# Refining a minibinder against a Streptomyces lectin domain

The target was a ricin B lectin domain-containing protein from *Streptomyces*.

Target sequence: MVTLAAVTQQVAIAGDATAASSYVLRGWKNVATGYCLDSNAAGDVYTRPCSSGVNNFQRWKVSLTGAVEDYRFFELQNYATGLCLESNAWNAVYTHACTRGNNQTWVSRKLDHGYIFTNNATSKVLDSNADQKVYTHGYNAGNFQQWISLNY

Starting binder: SDEEIEELAMEAFRLLHEEQRKTVSFSGATEEEILNGSMSDTNKLMKKKRKPYKKILKALDKYLKEKAKKQ

Here is the predicted structure of the unmutated complex.
Amino acid sequence: MVTLAAVTQQVAIAGDATAASSYVLRGWKNVATGYCLDSNAAGDVYTRPCSSGVNNFQRWKVSLTGAVEDYRFFELQNYATGLCLESNAWNAVYTHACTRGNNQTWVSRKLDHGYIFTNNATSKVLDSNADQKVYTHGYNAGNFQQWISLNY
Amino acid sequence: SDEEIEELAMEAFRLLHEEQRKTVSFSGATEEEILNGSMSDTNKLMKKKRKPYKKILKALDKYLKEKAKKQ
């Protein structure tokens, strides 16, 4: 069992015994549009109408990689493809092989209407529009930048 | 300024995440702890590491919430 005091010690004491519950599976519905975050084997990321049944391309493996105050550091891995949500200096959003790098680390904060996801490398926020495009943009508090967790 | 708050907060996040990657396991976390979490346990683990950043993170939180109220 990992104690709270073990945070300042080597991870090896805590990690070997308890890996089984390190993530959740969630869909992410855009507050403004009602569309769900979606991807494909080519690594394209977009939104689509949220599936009424199981759609593993709209399911994201959410792994906690850190936390501070009310902020969480997430890795968001597409369940169907195994690729991780990433962004870059040009505001493109796509999926790529998982690296654990800052470009694939999303600082999440739950606000009144939904979660915001800030890319830890670029400081830009996961954003979308009515045309089902997904990209990053500077924080504007709009509903296009807020996402509701769906338990698929 | 708001831009300075964002820049300082993001630098803190990068440093804290780098440190936590090396020293902290989140194995055994419940679904609630992952998404919304009892912050008491995670905050206790991070208390010493977060202390020099607490002021800027509180400022960031105020900024995010204040801007959201104007939507």
């Amino acid at each position: 069992m990992v104690t709270l005091a073990a945070v300042t010690q080597q991870v090896a004491i805590a990690g070997d015994a308890t890996a089984a519950s390190s993530y959740v599976l969630r869909g992410w519905k855009n507050v403004a549009t009602g569309y769900c975050l979606d991807s494909n084997a080519a690594g394209d990321v977009y939104t689509r109408p949220c599936s009424s049944g199981v759609n593993n391309f709209q399911r994201w493996k959410v792994s906690l990689t850190g936390a501070v105050e009310d902020y969480r550091f997430f890795e968001l891995q597409n369940y169907a493809t195994g690729l991780c949500l990433e962004s870059n200096a040009w505001n493109a959003v796509y999926t790529h092989a998982c690296t654990r790098g800052n470009n694939q680390t999303w600082v999440s904060r739950k606000l009144d209407h939904g979660y915001i996801f800030t890319n830890n490398a670029t400081s830009k926020v996961l954003d979308s529009n009515a045309d089902q495009k997904v990209y990053t943009h500077g924080y504007n508090a709009g509903n296009f930048q807020q996402w509701i967790s769906l338990n698929y | 300024s708001d831009e300075e708050i964002e820049e300082l907060a993001m630098e803190a996040f990068r440093l804290l995440h780098e440190e936590q990657r090396k020293t902290v396991s989140f194995s055994g976390a419940t679904e609630e702890e992952i998404l919304n979490g009892s912050m008491s346990d995670t905050n206790k683990l991070m208390k010493k590491k977060r202390k020099p950043y607490k002021k800027i993170l509180k400022a960031l939180d105020k900024y995010l919430k204040e801007k959201a109220k104007k939507q």

All structures and binding outcomes here came from computation, not experiment.

## 1. Leu60Tyr

Leu60Tyr, in helix 3, gave a better predicted binder, which became the parent sequence. Both side chains rested against target Tyr71, but the aromatic ring may have fitted it more closely. Binder Asp61 also gained packing there.

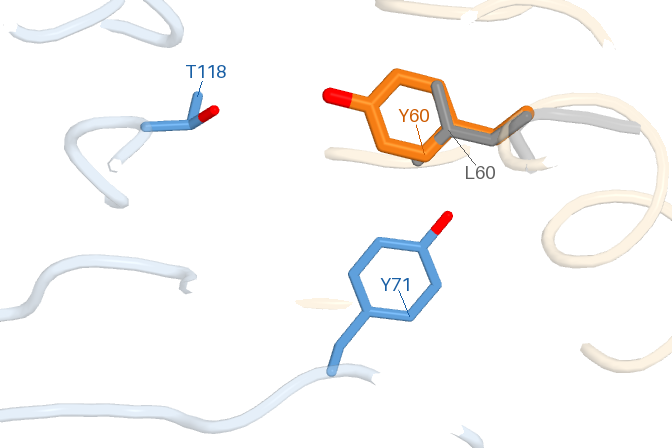
Leu60Tyr, with the old side chain gray, the new one orange, and target Tyr71 and Thr118 blue. Here and below, any dashes link polar atoms that lie close in one sampled model; the text goes by what most predictions agree on, which may be fewer bonds.

## 2. Arg14Leu/Leu45Phe/Asp61Phe

Arg14Leu/Leu45Phe/Asp61Phe made a far poorer predicted binder and was discarded. In helix 1, leucine lost the arginine's hydrogen bonds to target Ser123 and the backbone of Asn120 and Ala121. In helix 3, Phe61 gave up a salt bridge to target Arg109 and a side-chain hydrogen bond to Tyr71, while position 45 still made no lasting contact. The polar losses probably mattered, though neither site was tested alone.

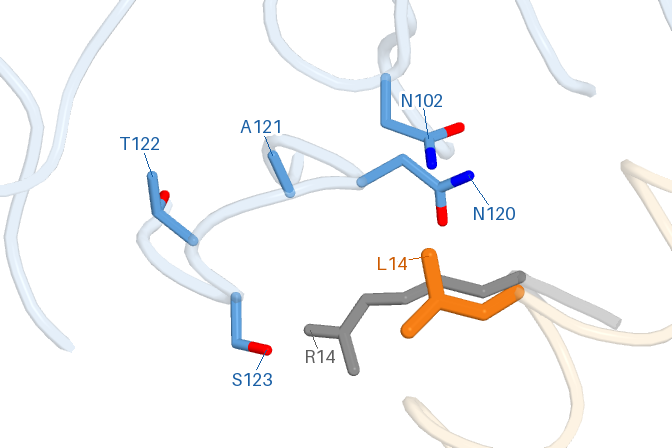
Arg14Leu beside target Asn120, Ala121 and Ser123.

## 3. Val24Phe/Glu31Asp/Asn36Asp

Val24Phe/Glu31Asp/Asn36Asp left predicted binding about the same and was not kept. In the binder's loops, Phe24 newly reached target Leu64, Thr65 and Gly66, and Asp36 paired with target Lys110. Asp31, in helix 2, preserved the salt bridge to target Arg26. The extra contacts brought no net benefit.

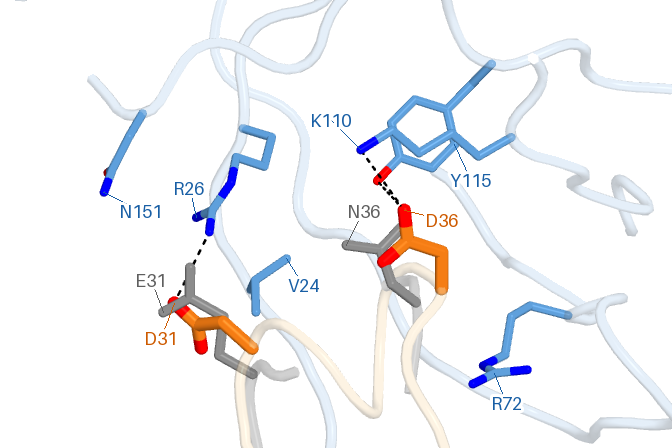
Asn36Asp and Glu31Asp with target Val24, Arg26, Lys110 and Tyr115.

## 4. Arg50Glu

With Arg50Glu in helix 3, the design was a comparable predicted binder, and the parent sequence stayed. Packing against target Val68 survived, while the salt bridge to Glu69 became a meeting of like charges. That bridge apparently contributed little.

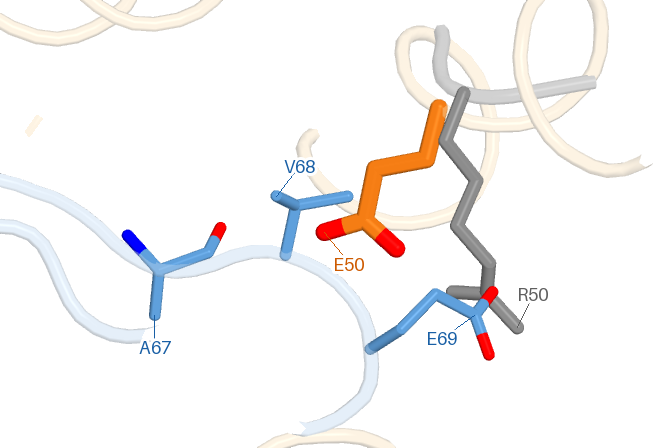
Arg50Glu near target Val68 and Glu69.

## 5. Leu15Ile/Ser27Glu

Leu15Ile/Ser27Glu produced a better predicted binder and was carried forward. Position 15, in helix 1, had no stable target contact before or after, and loop position 27 only grazed the surface, so direct contacts did not explain the gain. Elsewhere, binder Ile34 and Asn43 gained hydrogen bonds to target Arg72 and Glu69, respectively, suggesting an indirect effect.

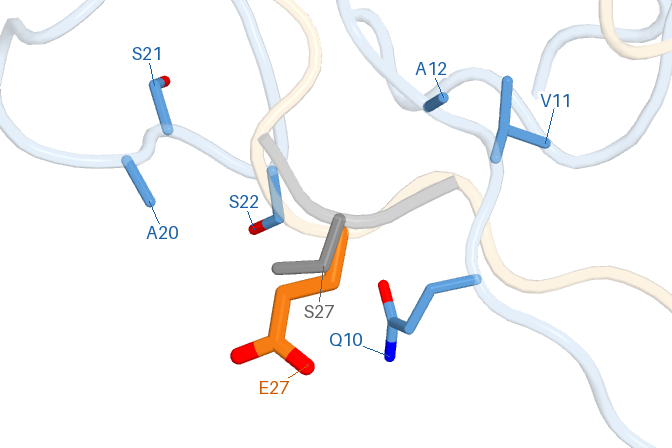
Ser27Glu near target Gln10, Ala12 and Ser22.

## 6. Arg50Tyr

Predicted binding was essentially unchanged by Arg50Tyr, which was set aside. The tyrosine packed against target Glu69 and hydrogen-bonded to it, replacing the salt bridge and the contact with target Val68. Again, a positive charge here seemed dispensable.

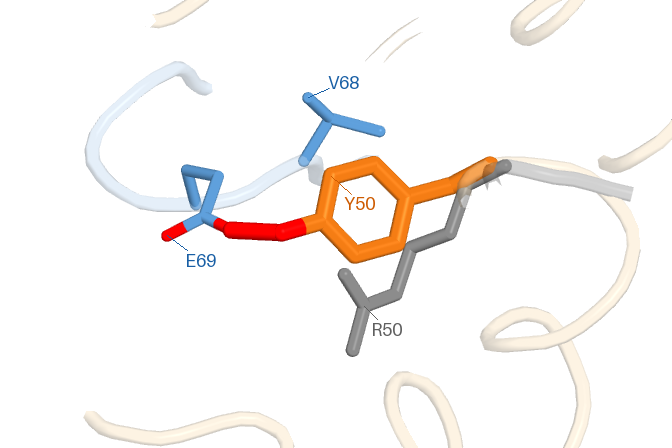
Arg50Tyr beside target Val68 and Glu69.

## 7. Asn36Gly

The loop substitution Asn36Gly gave neither a better nor a poorer predicted binder, so asparagine stayed. Removing the side chain erased hydrogen bonds to target Lys110 and Tyr115. Either these were worth little, or new bonds from binder His17 to target Asn102 and Thr105 compensated.

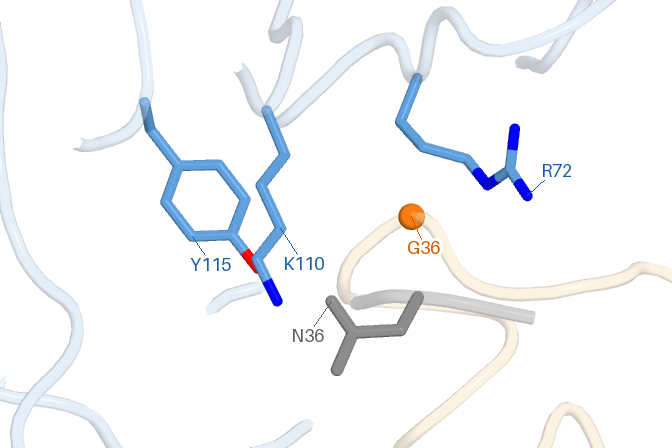
Asn36Gly with target Arg72, Lys110 and Tyr115.

## 8. Gln20Asp

Gln20Asp, in helix 1, yielded a poorer predicted binder and was not adopted at this step. Like glutamine, aspartate touched target Gly66 and hydrogen-bonded to the Ala67 backbone. The cost may have arisen elsewhere, as binder Ile34 lost its contacts with target Arg72 and Phe74.

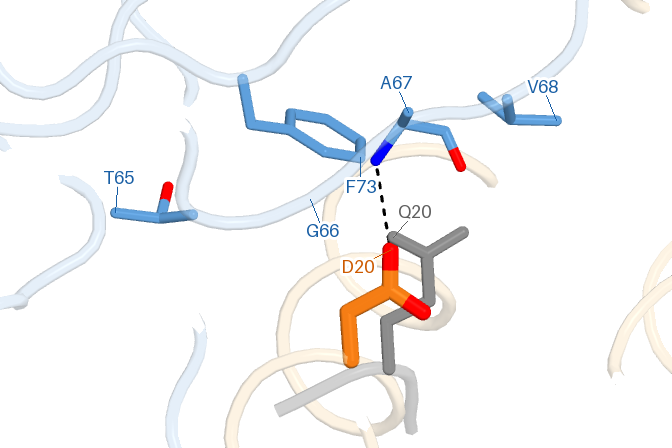
Gln20Asp beside target Gly66 and Ala67.

## 9. Glu27Phe/Leu64Trp

The Glu27Phe/Leu64Trp variant was a poorer predicted binder and was dropped. Binder Phe27 reached target Ala20. In helix 3, Trp64 held on to target Tyr139 but traded Tyr71 for Arg109, Leu111 and Ile116. The bulky indole may have fitted awkwardly, although its effect could not be separated from the loop substitution.

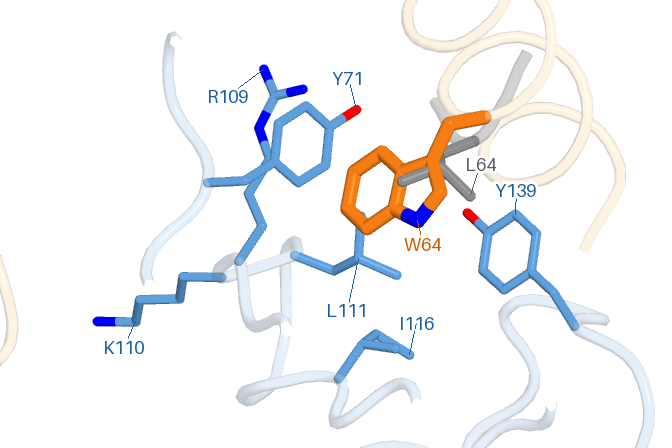
Binder Leu64Trp among target Tyr71, Arg109, Leu111, Ile116 and Tyr139.

## 10. His17Asn/Glu27Ala

His17Asn/Glu27Ala roughly matched the parent sequence as a predicted binder and did not replace it. In helix 1, Asn17 retained the hydrogen bond to target Thr65 and contact with Phe73, but lost packing against Thr65 and Thr105. Binder Arg21 picked up contacts with those threonines, perhaps compensating. Position 27 remained peripheral.

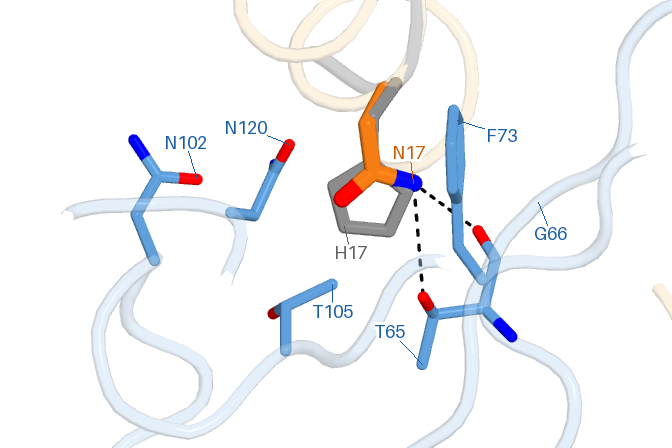
His17Asn with target Thr65, Phe73 and Thr105.

## 11. Phe13Leu/Gln20Asp/Thr42Val

Phe13Leu/Gln20Asp/Thr42Val made a better predicted binder and became the parent sequence. In helix 1, Leu13 stayed on the hydrophobic patch of target Val68, Tyr71 and Phe73 without reaching Val107. Binder Asp20 kept the glutamine's contacts, and Val42, in helix 3, only brushed target Ala67, as threonine had.

Since Gln20Asp alone had been unfavorable, one or both of its companions presumably outweighed or altered its effect. The contacts did not reveal which.

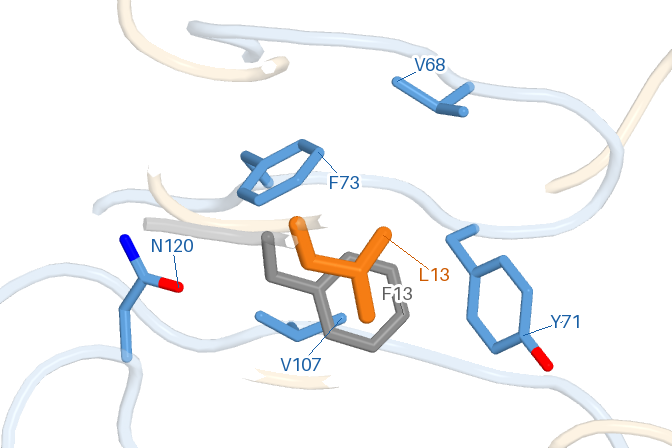
Phe13Leu with target Val68, Tyr71, Phe73 and Val107.

## 12. Gly37Tyr/Leu64Ile

Gly37Tyr/Leu64Ile resulted in a much poorer predicted binder and was rejected. Loop residue Gly37 had made a backbone hydrogen bond to target Arg72, whereas tyrosine merely lay against it. Binder Ile64 kept the leucine's contacts and added target Tyr71 and Leu111. Glycine permits unusual loop shapes, and beta-branched isoleucine suits helices less well than leucine, so either substitution could have been responsible.

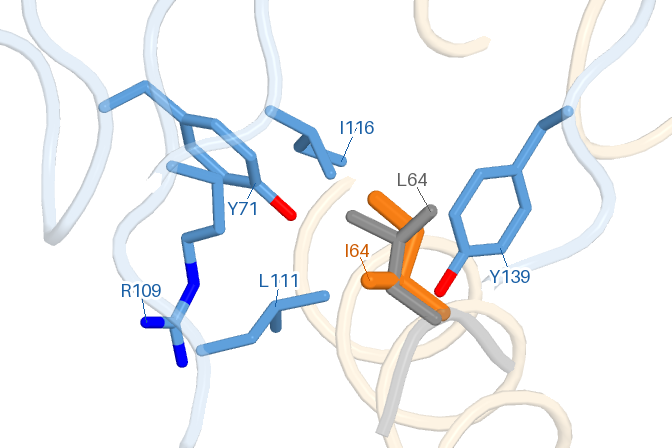
Binder Leu64Ile among target Tyr71, Leu111, Ile116 and Tyr139.

## 13. Arg50Lys/Leu57Phe

With Arg50Lys/Leu57Phe, both in helix 3, the design was a far poorer predicted binder, and the parent sequence stood. Lys50 formed a salt bridge with target Glu69 but lost the arginine's hydrogen bond to the Ala67 backbone and its packing against Val68. Binder Phe57 pressed on target Val68 and Glu69, where leucine had hardly reached the surface. Earlier tolerance at position 50 pointed toward crowding by phenylalanine, though those tests had used different parent sequences.

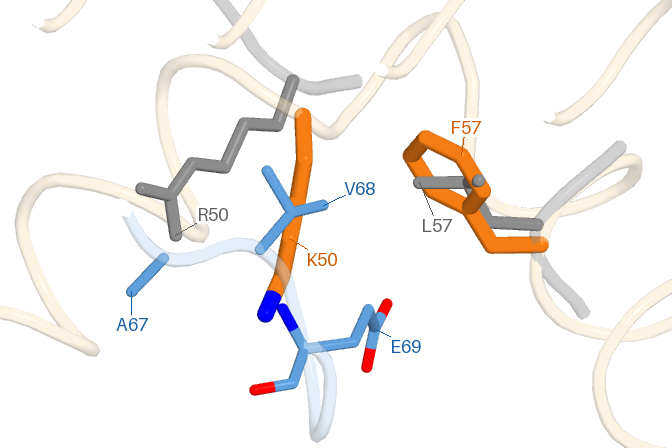
Arg50Lys and Leu57Phe beside target Ala67, Val68 and Glu69.

## 14. Met39Phe

Met39Phe, in a loop, gave an equivalent predicted binder and was not retained. The ring preserved methionine's contacts with target Leu64 and Arg72 and added Ala67. Either hydrophobic side chain seemed adequate.

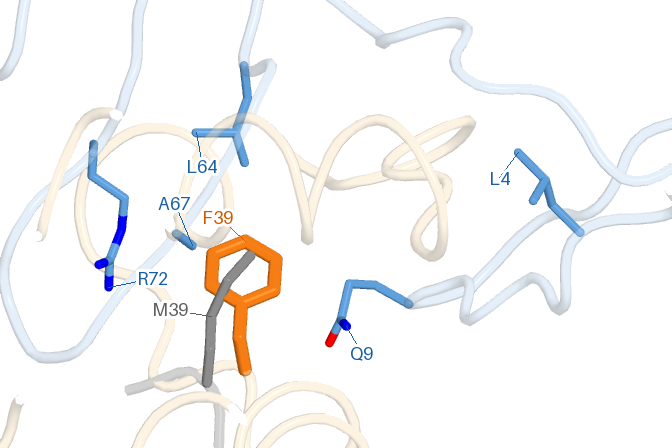
Met39Phe with target Leu64, Ala67 and Arg72.

## 15. Leu16Val/Ala29Lys

Leu16Val/Ala29Lys made little difference to predicted binding and was left behind. In helix 1, the smaller valine still reached target Val68. Loop position 29 went from skimming target Ser22 to having no persistent contact, so it probably had little to lose.

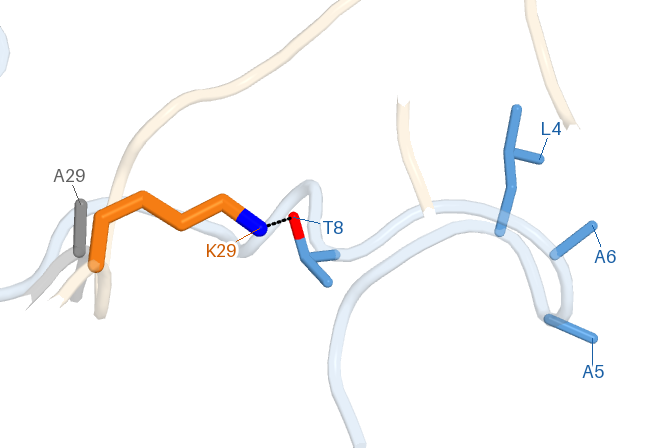
Ala29Lys with target Leu4, Ala5, Ala6 and Thr8.

## 16. Asp20Gln/Met39Ser

Asp20Gln/Met39Ser was a poorer predicted binder than the parent sequence, which remained in place. The restored glutamine kept the bond to the target's Ala67 backbone but did not pack against Gly66. Binder Ser39 exchanged packing on target Leu64 and Arg72 for contact with Ala67 and a hydrogen bond to the Glu69 backbone. Lost hydrophobic bulk at position 39 was a plausible cause, but was not isolated.

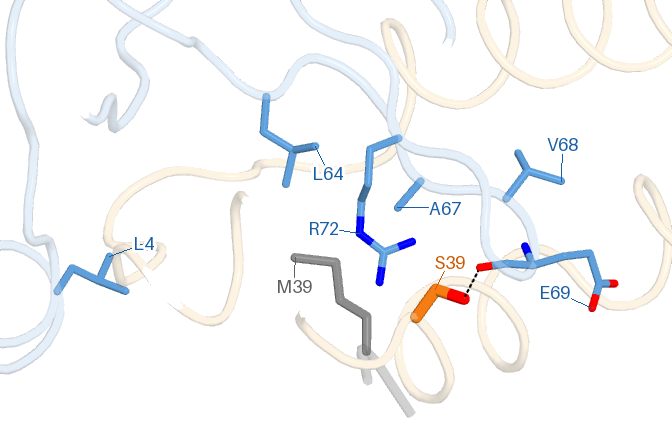
Met39Ser with target Leu64, Ala67, Glu69 and Arg72.

## The resulting design

The best design came from step 11 and was a far better predicted binder than the start. It carried Phe13Leu/Leu15Ile/Gln20Asp/Ser27Glu/Thr42Val/Leu60Tyr.

Final sequence: SDEEIEELAMEALRILHEEDRKTVSFEGATEEEILNGSMSDVNKLMKKKRKPYKKILKAYDKYLKEKAKKQ

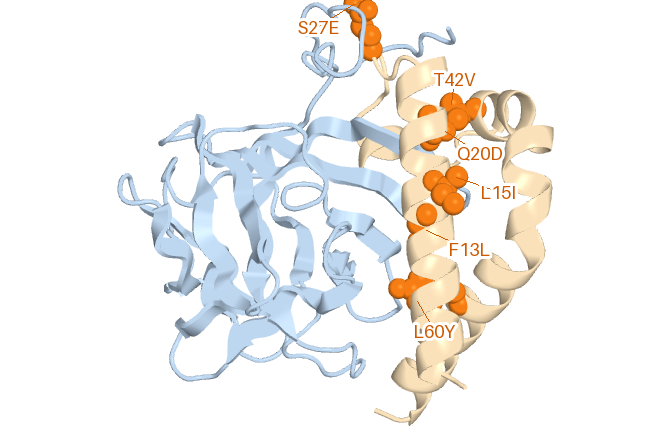
The final complex, with the target pale blue, the binder pale orange, and side chains that differ from the start as orange spheres.

## What the predictions favored

The predictions favored hydrophobic cover over target Val68, Tyr71 and Phe73, supplied by binder Leu13, Leu16 and Tyr60. Tyrosine at 60 was the only substitution to help on its own. Binder Phe26, Ile34 and a sizeable nonpolar residue at 39 covered target Leu64, while binder Tyr63 and Leu64 lay against target Tyr139.

Around this packing, the best design kept Arg14 bonded to target Asn120, Ala121 and Ser123, an acid at 61 facing target Arg109, and another at 31 facing target Arg26. Polar side chains at 17 and 20 bonded to target Thr65 and Ala67, although aspartate at 20 was favored only in combination. Binder positions 36 and 50 tolerated several replacements without benefit.

The changes to avoid, each inferred from combined substitutions, were removing the polar groups at binder positions 14 and 61, replacing Gly37 or Leu64, enlarging Leu57, and shrinking Met39 to serine. Added contacts alone were no reliable sign of a better predicted binder.